The target is bacterial dihydropteroate synthase, with this sequence: YSPVILDSDEADGASNLIMIGERTNANGSKKFREAMLDADWDTCVSMAKEQVKEGSHVIDVCVDYVGRDGAADMDEIAQRFATQSSVPLVLDSTEPEVLEAGLRWLGGRALLNSANLEDGEEEGSRGDRVFRLAKEYGAAVI

The starting design is a 79-residue minibinder: GGALIILGGSSPEERMEILREQAEAFLRYRRRNPGDRNSPKYRRMVRQMRRVFIYALRNAQSEEERREILALMREVFGV

Here is the predicted structure of the unmutated complex.
């Protein structure tokens, strides 16, 4: 519930290496994508926890997938992860509503991988929305 | 600060397979719903597909991967 875990990467110093598990990404892992599309949330969370056992300090979770309700999918994963591990999650999405779904469960334990610099000229400022969400929930932005 | 290390990262082949599956899901929706081009669902899917392509291009690790992504973008968004 605090981003302090990122700064305490087993050695005493934020300048050290931070190990991020990224196999829990629907756009980067066939296994994760298949589990997510099959609503096999237990496998999604098991993949996250396996990365913790392998030494990850932070787990990146991306559920963005065309045609899906990413907020609903993130809600399923975050609610389960919140009670099964204390490792922080990077909520990795281009959609603020997906980030908010994860924040509702994780609060300050989440880091927001806010989107993006591409096409940042979209009005209604997605970056502004992401910063407001981070402030509301006490989460860090990457 | 601090350096980020990715554990178990994805291969270019795996990323492209997944990107193609999303492109096919999008095209399948368009074929099955030929009259839907203005609904909130359709507009969201277009936004999602655009962003997935932009993200893929940003993260491409080779010119071959970039070229494949661009070819798929042309197929999906038309010329």
């Amino acid at each position: 519930y605090s981003p302090v875990i990122l700064d305490s990467d087993e050695a005493d110093g934020a300048s050290n290496l931070i190990m991020i598990g990224e196999r829990t990404n629907a756009n980067g892992s066939k296994k994760f994508r298949e589990a997510m599309l099959d609503a096999d949330w237990d496998t999604c969370v098991s993949m996250a926890k396996e990365q913790v056992k392998e030494g990850s300090h932070v787990i990146d979770v991306c559920v963005d997938y065309v045609g899906r309700d990413g907020a609903a999918d993130m809600d399923e994963i975050a609610q389960r992860f919140a009670t099964q591990s204390s490792v922080p999650l990077v909520l990795d999405s281009t959609e603020p509503e997906v980030l908010e779904a994860g924040l509702r469960w994780l609060g300050g334990r989440a880091l927001l991988n806010s989107a993006n610099l591409e096409d940042g000229e979209e009005e209604g400022s997605r970056g502004d929305r992401v910063f407001r969400l981070a402030k509301e929930y006490g989460a860090a932005v990457i | 600060g601090g350096a980020l290390i990715i554990l178990g990262g994805s291969s270019p082949e795996e990323r492209m397979e997944i990107l193609r599956e999303q492109a096919e899901a999008f095209l399948r929706y368009r074929r099955r719903n030929p009259g839907d081009r203005n609904s909130p669902k359709y507009r969201r899917m277009v936004r999602q597909m655009r962003r997935v392509f932009i993200y893929a291009l940003r993260n491409a690790q080779s010119e071959e991967e970039r070229r494949e992504i661009l070819a798929l973008m042309r197929e999906v968004f038309g010329v």

At the site, the binder's first strand pairs with the target strand around Ile18 and Ile20. Its first helix lies against target Asn27 to Arg33, both its first and second helices meet the target loop around Val66, and the second also reaches target Glu95. All structures and binding effects here are computed estimates that await experimental testing. Each mutant is made from the current lead and compared with it.

Would dropping the mutant with Glu14 to Gln and Gln22 to Ile mean missing a better binder?

Prediction: No, binding declines. In the first helix, Glu14 hydrogen-bonds to the backbone of target Lys30, and Gln22 to target Asn27 and the Val66 backbone. Isoleucine's side chain cannot make such bonds, but the mutant has no reliable placement, and neither change can be singled out.

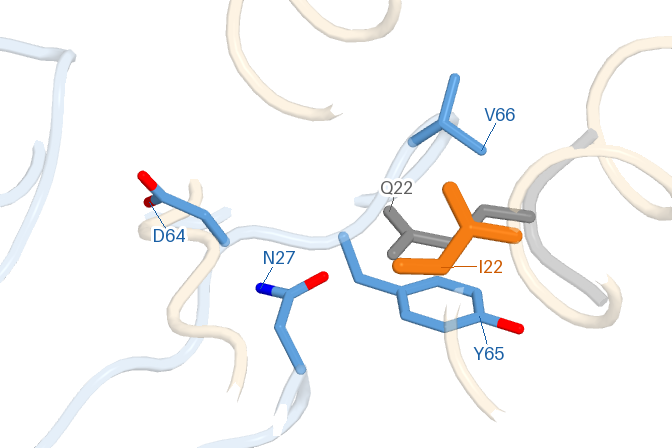
Gln22 to Ile, overlaid on the earlier pose, with the old side chain gray, the new one orange, and target Asn27, Tyr65 and Val66 blue. Here and below, any dashes link polar atoms that lie close in one sampled model; the discussion ignores those that don't recur across predictions.

Is Val52 to Ala likely to harm binding?

Prediction: No, it likely helps greatly, and this mutant becomes the current lead. Either residue, in the second helix, only grazes target Asn27. Elsewhere, binder Gln48 gains packing and a hydrogen bond with target Tyr65, while binder Phe26 and Met45 stop packing against target Val66. Perhaps the smaller side chain lets the helices settle differently.

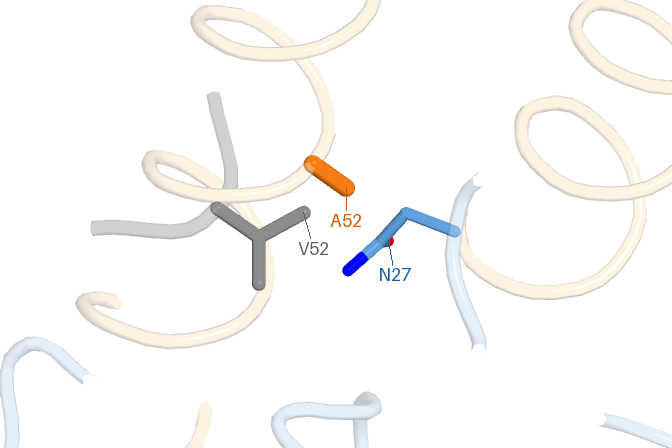
Val52 to Ala beside target Asn27.

After Glu21 to Phe and Met49 to Leu, does binding go down?

Prediction: Yes, sharply. In the first helix, Phe21 rests against target Arg33 but cannot keep glutamate's salt bridge to it. In the second, Leu49 touches target Val66 as methionine does. The lost charge pair is a plausible cause, though the changes are not separated.

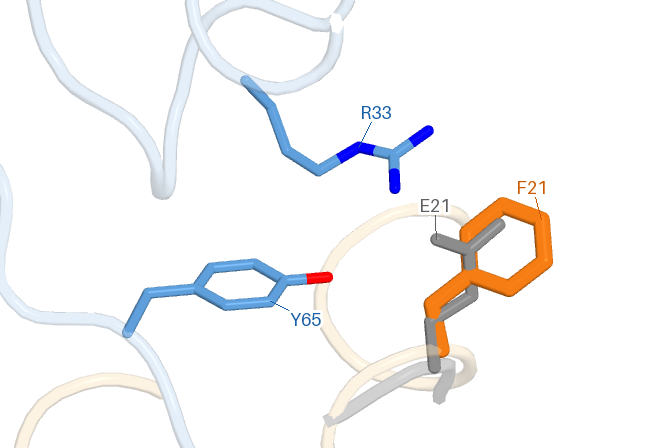
Glu21 to Phe near target Arg33 and Tyr65.

What do Glu21 to Asp and Gln48 to Ser do to affinity?

Prediction: They lower it greatly. Asp21 keeps the salt bridge to target Arg33 and adds a hydrogen bond to target Tyr65. Ser48 still touches target Val66 but loses glutamine's hydrogen bonds to the backbone of target Tyr65, Gly67 and Arg68. Serine is probably too short to reach them.

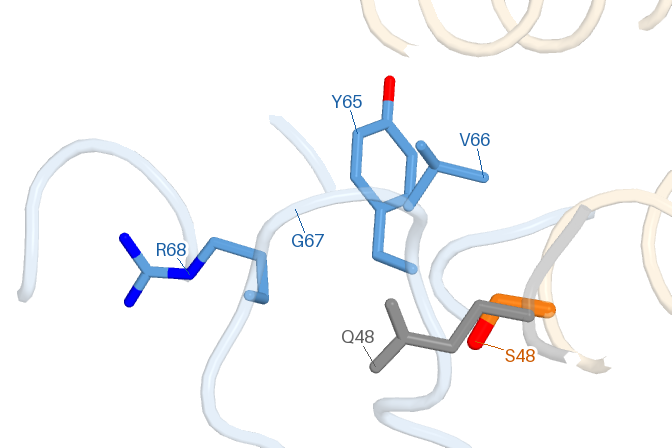
Gln48 to Ser beside target Tyr65, Val66, Gly67 and Arg68.

Would we overlook a better binder by leaving out Ile6 to Gly with Arg47 to Asn?

Prediction: No, it binds about the same, and the current lead stays. Strand position 6 loses its packing against target Glu22. In the second helix, position 47 loses a salt bridge to target Glu95 but also sheds a positive charge near target Arg126, so those effects may offset each other.

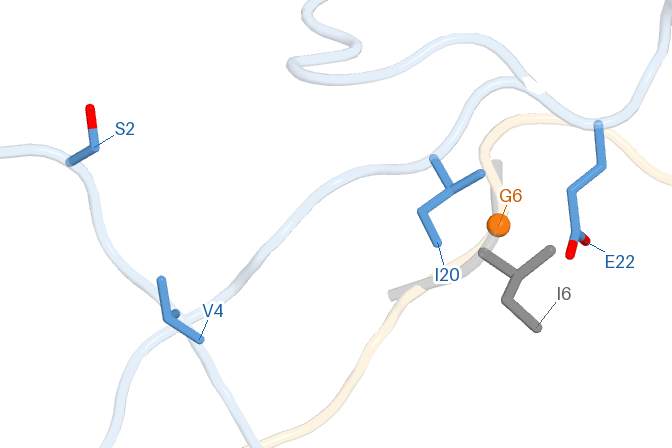
Ile6 to Gly near target Ile20 and Glu22.

Are Glu14 to Ile and Gln22 to Met likely to be harmful?

Prediction: Yes, very harmful. The mutant cannot be placed on the target with confidence. Both changes put nonpolar side chains where polar ones hydrogen-bond to target Lys30, Asn27 and Val66, which may leave those target groups without partners.

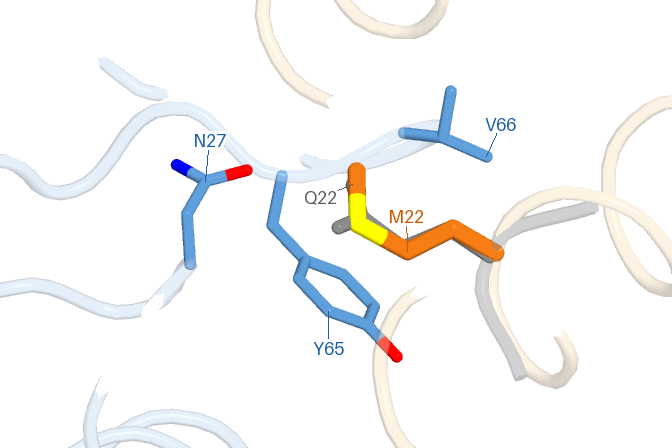
Gln22 to Met beside target Asn27, Tyr65 and Val66.

Does binding fall with Glu21 to Gln and Gln22 to Trp?

Prediction: Yes, steeply, and no dependable pose emerges. Gln21 lacks the charge that pairs with target Arg33, and tryptophan may be too bulky for the place between target Asn27 and Val66. Either could be responsible.

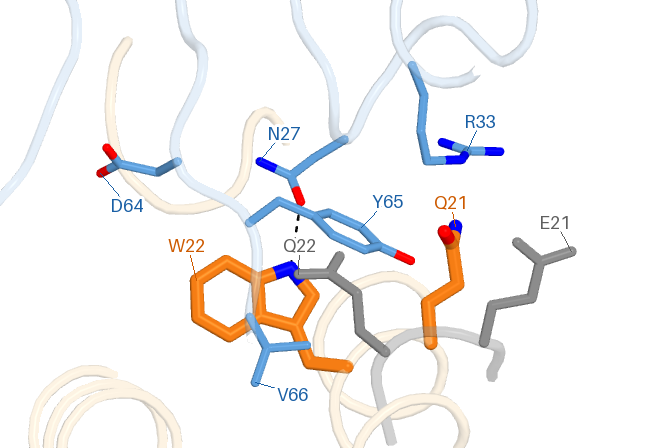
Gln22 to Trp and Glu21 to Gln near target Asn27, Arg33, Tyr65 and Val66.

How does affinity respond to Gln22 to Met with Phe26 to Gln?

Prediction: It drops a long way, and the binder's placement becomes uncertain. Phe26, in the first helix, only brushes target Val66 in the current lead. Suspicion therefore falls on losing the hydrogen bonds of Gln22, though Phe26 could matter to the binder's own fold.

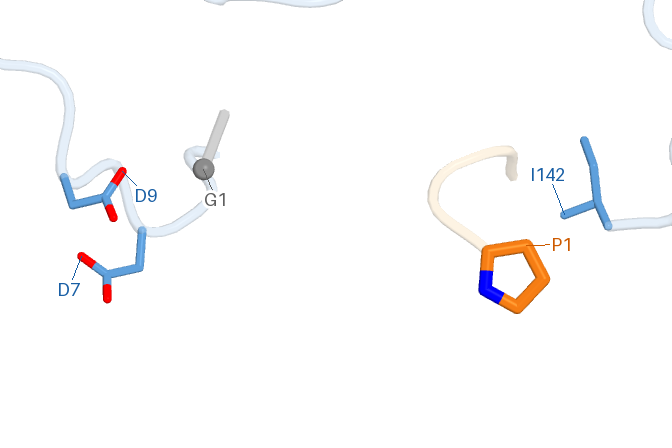
Gly1 to Pro, overlaid on the earlier pose, near target Asp7, Asp9 and Ile142.

The mutant with Gly1 to Pro and Ala52 to Leu comes just before that one in the series, from the same lead. Would discarding it cost us a better binder?

Prediction: No, binding declines severely, with no trustworthy pose. Gly1, at the chain's tip, hardly meets the target, and Ala52 only skims target Asn27. Since alanine also outperforms valine here, crowding at position 52 is a reasonable guess, but the proline may contribute.

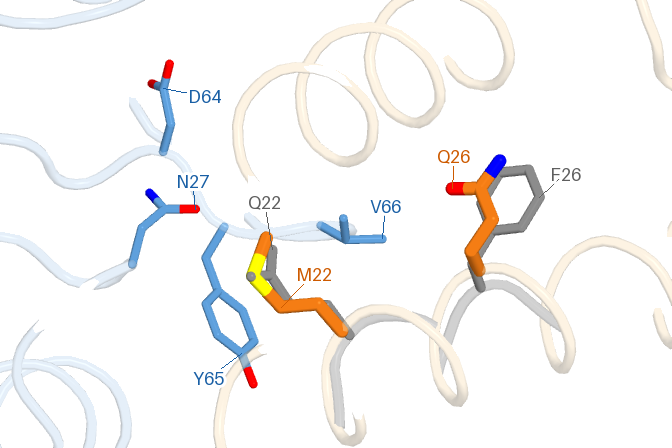
Gln22 to Met and Phe26 to Gln near target Asn27, Tyr65 and Val66.

Should we expect harm from Glu21 to Val and Tyr55 to Ala?

Prediction: Yes, a great deal, and the pose is again unresolved. Valine cannot form a salt bridge with target Arg33, and alanine removes the second-helix ring that lies across target Asn25, Asn27 and Gly28. Both losses may count.

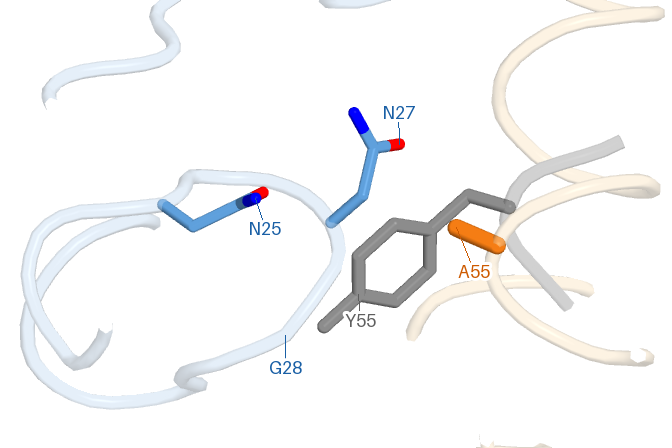
Tyr55 to Ala beside target Asn25, Asn27 and Gly28.

After Ile18 to Asn and Ala25 to Ile, does binding go down?

Prediction: No, it goes up, and both first-helix changes enter the current lead. Asn18 trades packing along target Asn27 to Ser29 for a hydrogen bond to Asn27, and still touches target Arg33. Ile25 lies against target Tyr65 and Val66, whereas alanine scarcely reaches Val66. The polar bond, the added hydrophobic contact or both may explain the gain.

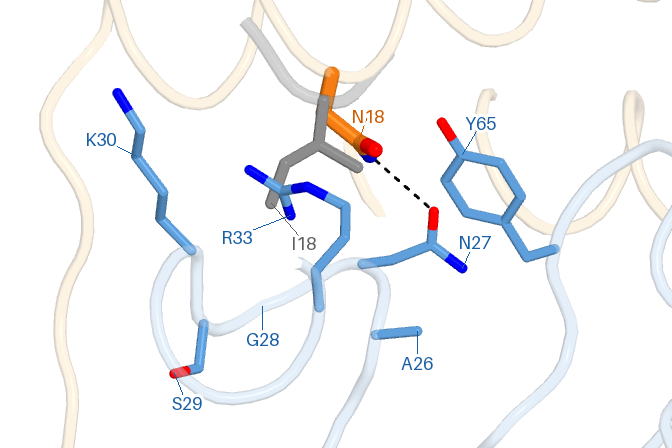
Ile18 to Asn near target Asn27, Gly28, Ser29 and Arg33.

What do Asn18 to Leu and Gln48 to Lys do to affinity?

Prediction: They lower it greatly, and the binder shifts. Leu18 spreads over target Asn27 to Lys30 but gives up the hydrogen bond to Asn27. Lys48 still bonds to the backbone of target Arg68, but no longer to that of Tyr65 or Gly67. Extra packing apparently does not repay these losses.

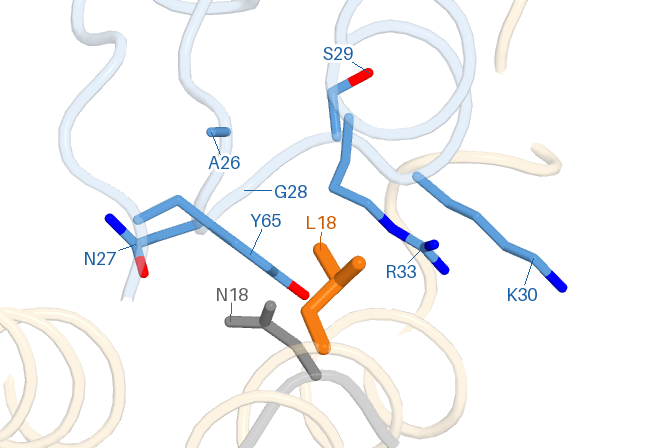
Asn18 to Leu near target Asn27, Lys30, Arg33 and Tyr65.

If we set aside Leu7 to Ser with Ser10 to Ala, do we miss an improvement?

Prediction: No, binding is about the same, and neither change is kept. Both loop positions make only glancing contact before and after, position 10 with target Gly28, so there seems little to lose.

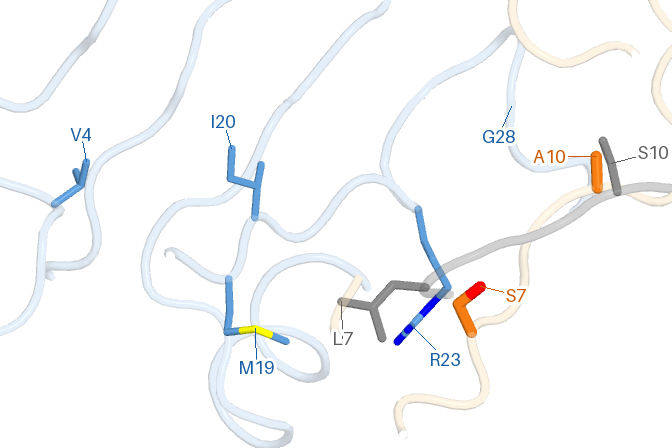
Leu7 to Ser and Ser10 to Ala near target Met19, Arg23 and Gly28.

Is Arg47 to Ile likely to hurt binding?

Prediction: Yes, it likely does. The salt bridge to target Glu95 and the packing against target Arg126 disappear. Yet the mutant carrying Asn47 loses these too and holds level. The difference may lie in its accompanying change, or in knock-on losses here: binder Arg44 parts from target Glu97, and binder Gln48 loses its bond to target Tyr65.

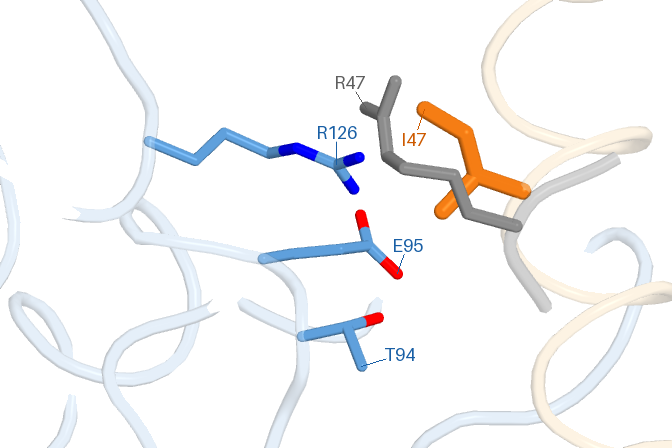
Arg47 to Ile near target Thr94, Glu95 and Arg126.

Does binding weaken after Ile5 to Arg and Ser10 to Asp?

Prediction: No, it strengthens, and this mutant becomes the current lead. Strand position 5, previously without a steady partner, forms a salt bridge with target Glu22. Asp10 goes from serine's faint contact to lying along target Gly28 to Lys30, with hydrogen bonds to that backbone and a salt bridge to target Arg33. The pose shifts, and binder Gly2 and Leu4 pair with target Ile18. Complementary charges probably help, though neither change is tested alone.

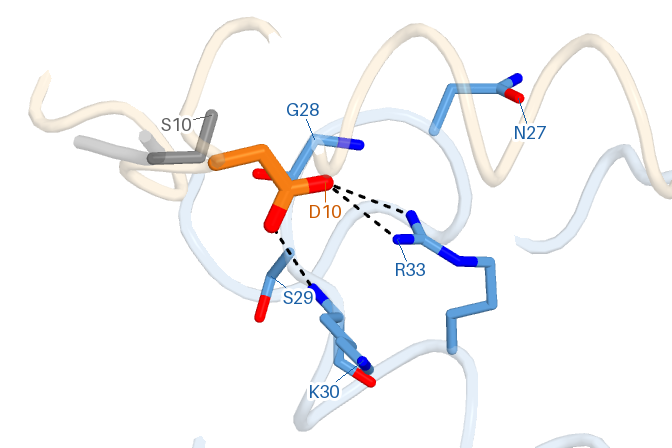
Ser10 to Asp beside target Gly28, Ser29, Lys30 and Arg33.

What happens to affinity with Leu4 to Ile and Arg43 to Ala?

Prediction: Nothing meaningful, so the current lead stays. Ile4 loses contact with target Met19 but keeps target Leu17 and the backbone bonds to target Ile18 and Ile20. Position 43, in the second helix, has no lasting target contact either way.

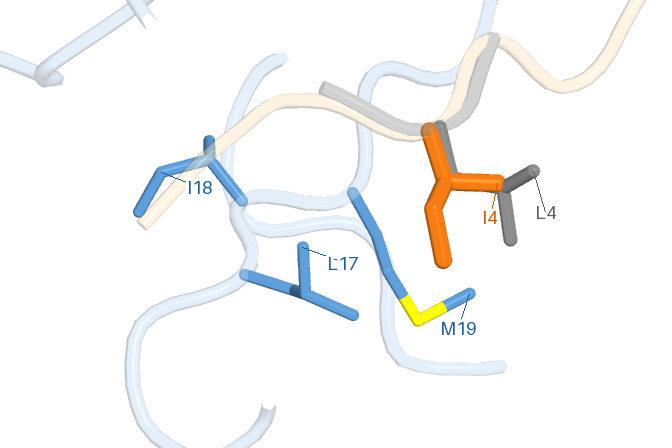
Leu4 to Ile beside target Leu17, Ile18 and Met19.

The best design overall carries Ile5 to Arg, Ser10 to Asp, Ile18 to Asn, Ala25 to Ile and Val52 to Ala. Its interface is modelled with confidence, and it is predicted to bind far better than the start: GGALRILGGDSPEERMENLREQAEIFLRYRRRNPGDRNSPKYRRMVRQMRRAFIYALRNAQSEEERREILALMREVFGV

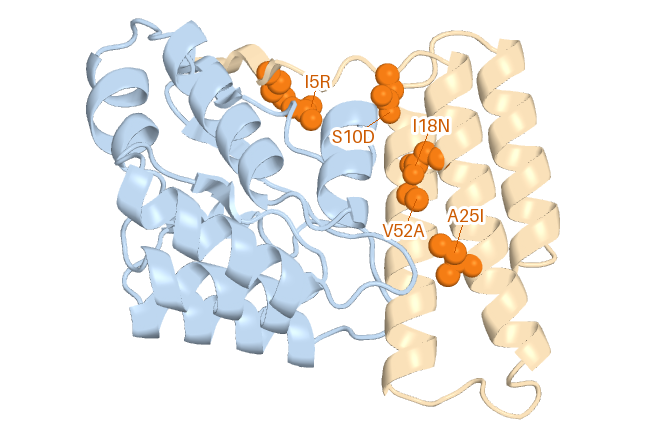
The final complex, with the target pale blue, the binder pale orange and the changed side chains as orange spheres.

So what does this target want from a binder? The predictions favor amide side chains at binder positions 18, 22 and 48, which hydrogen-bond to target Asn27 and the backbone from target Tyr65 to Arg68. Around them, they favor hydrophobic Ile25 against target Tyr65 and Val66, aromatic Tyr55 over target Asn27, and small Ala52, the only gain traced to a single change. They also favor a binder strand paired with the target's, and matched charges: Arg5 with target Glu22, Asp10 with target Arg33, and Arg47 with target Glu95.

On the binder, they argue against enlarging position 52, putting isoleucine at 47, stripping the ring from 55, or replacing Gln22 or Gln48. Replacing Glu21 also deserves caution, although it is not among the final contacts. Most of these preferences rest on paired changes, so the part each residue plays remains an inference.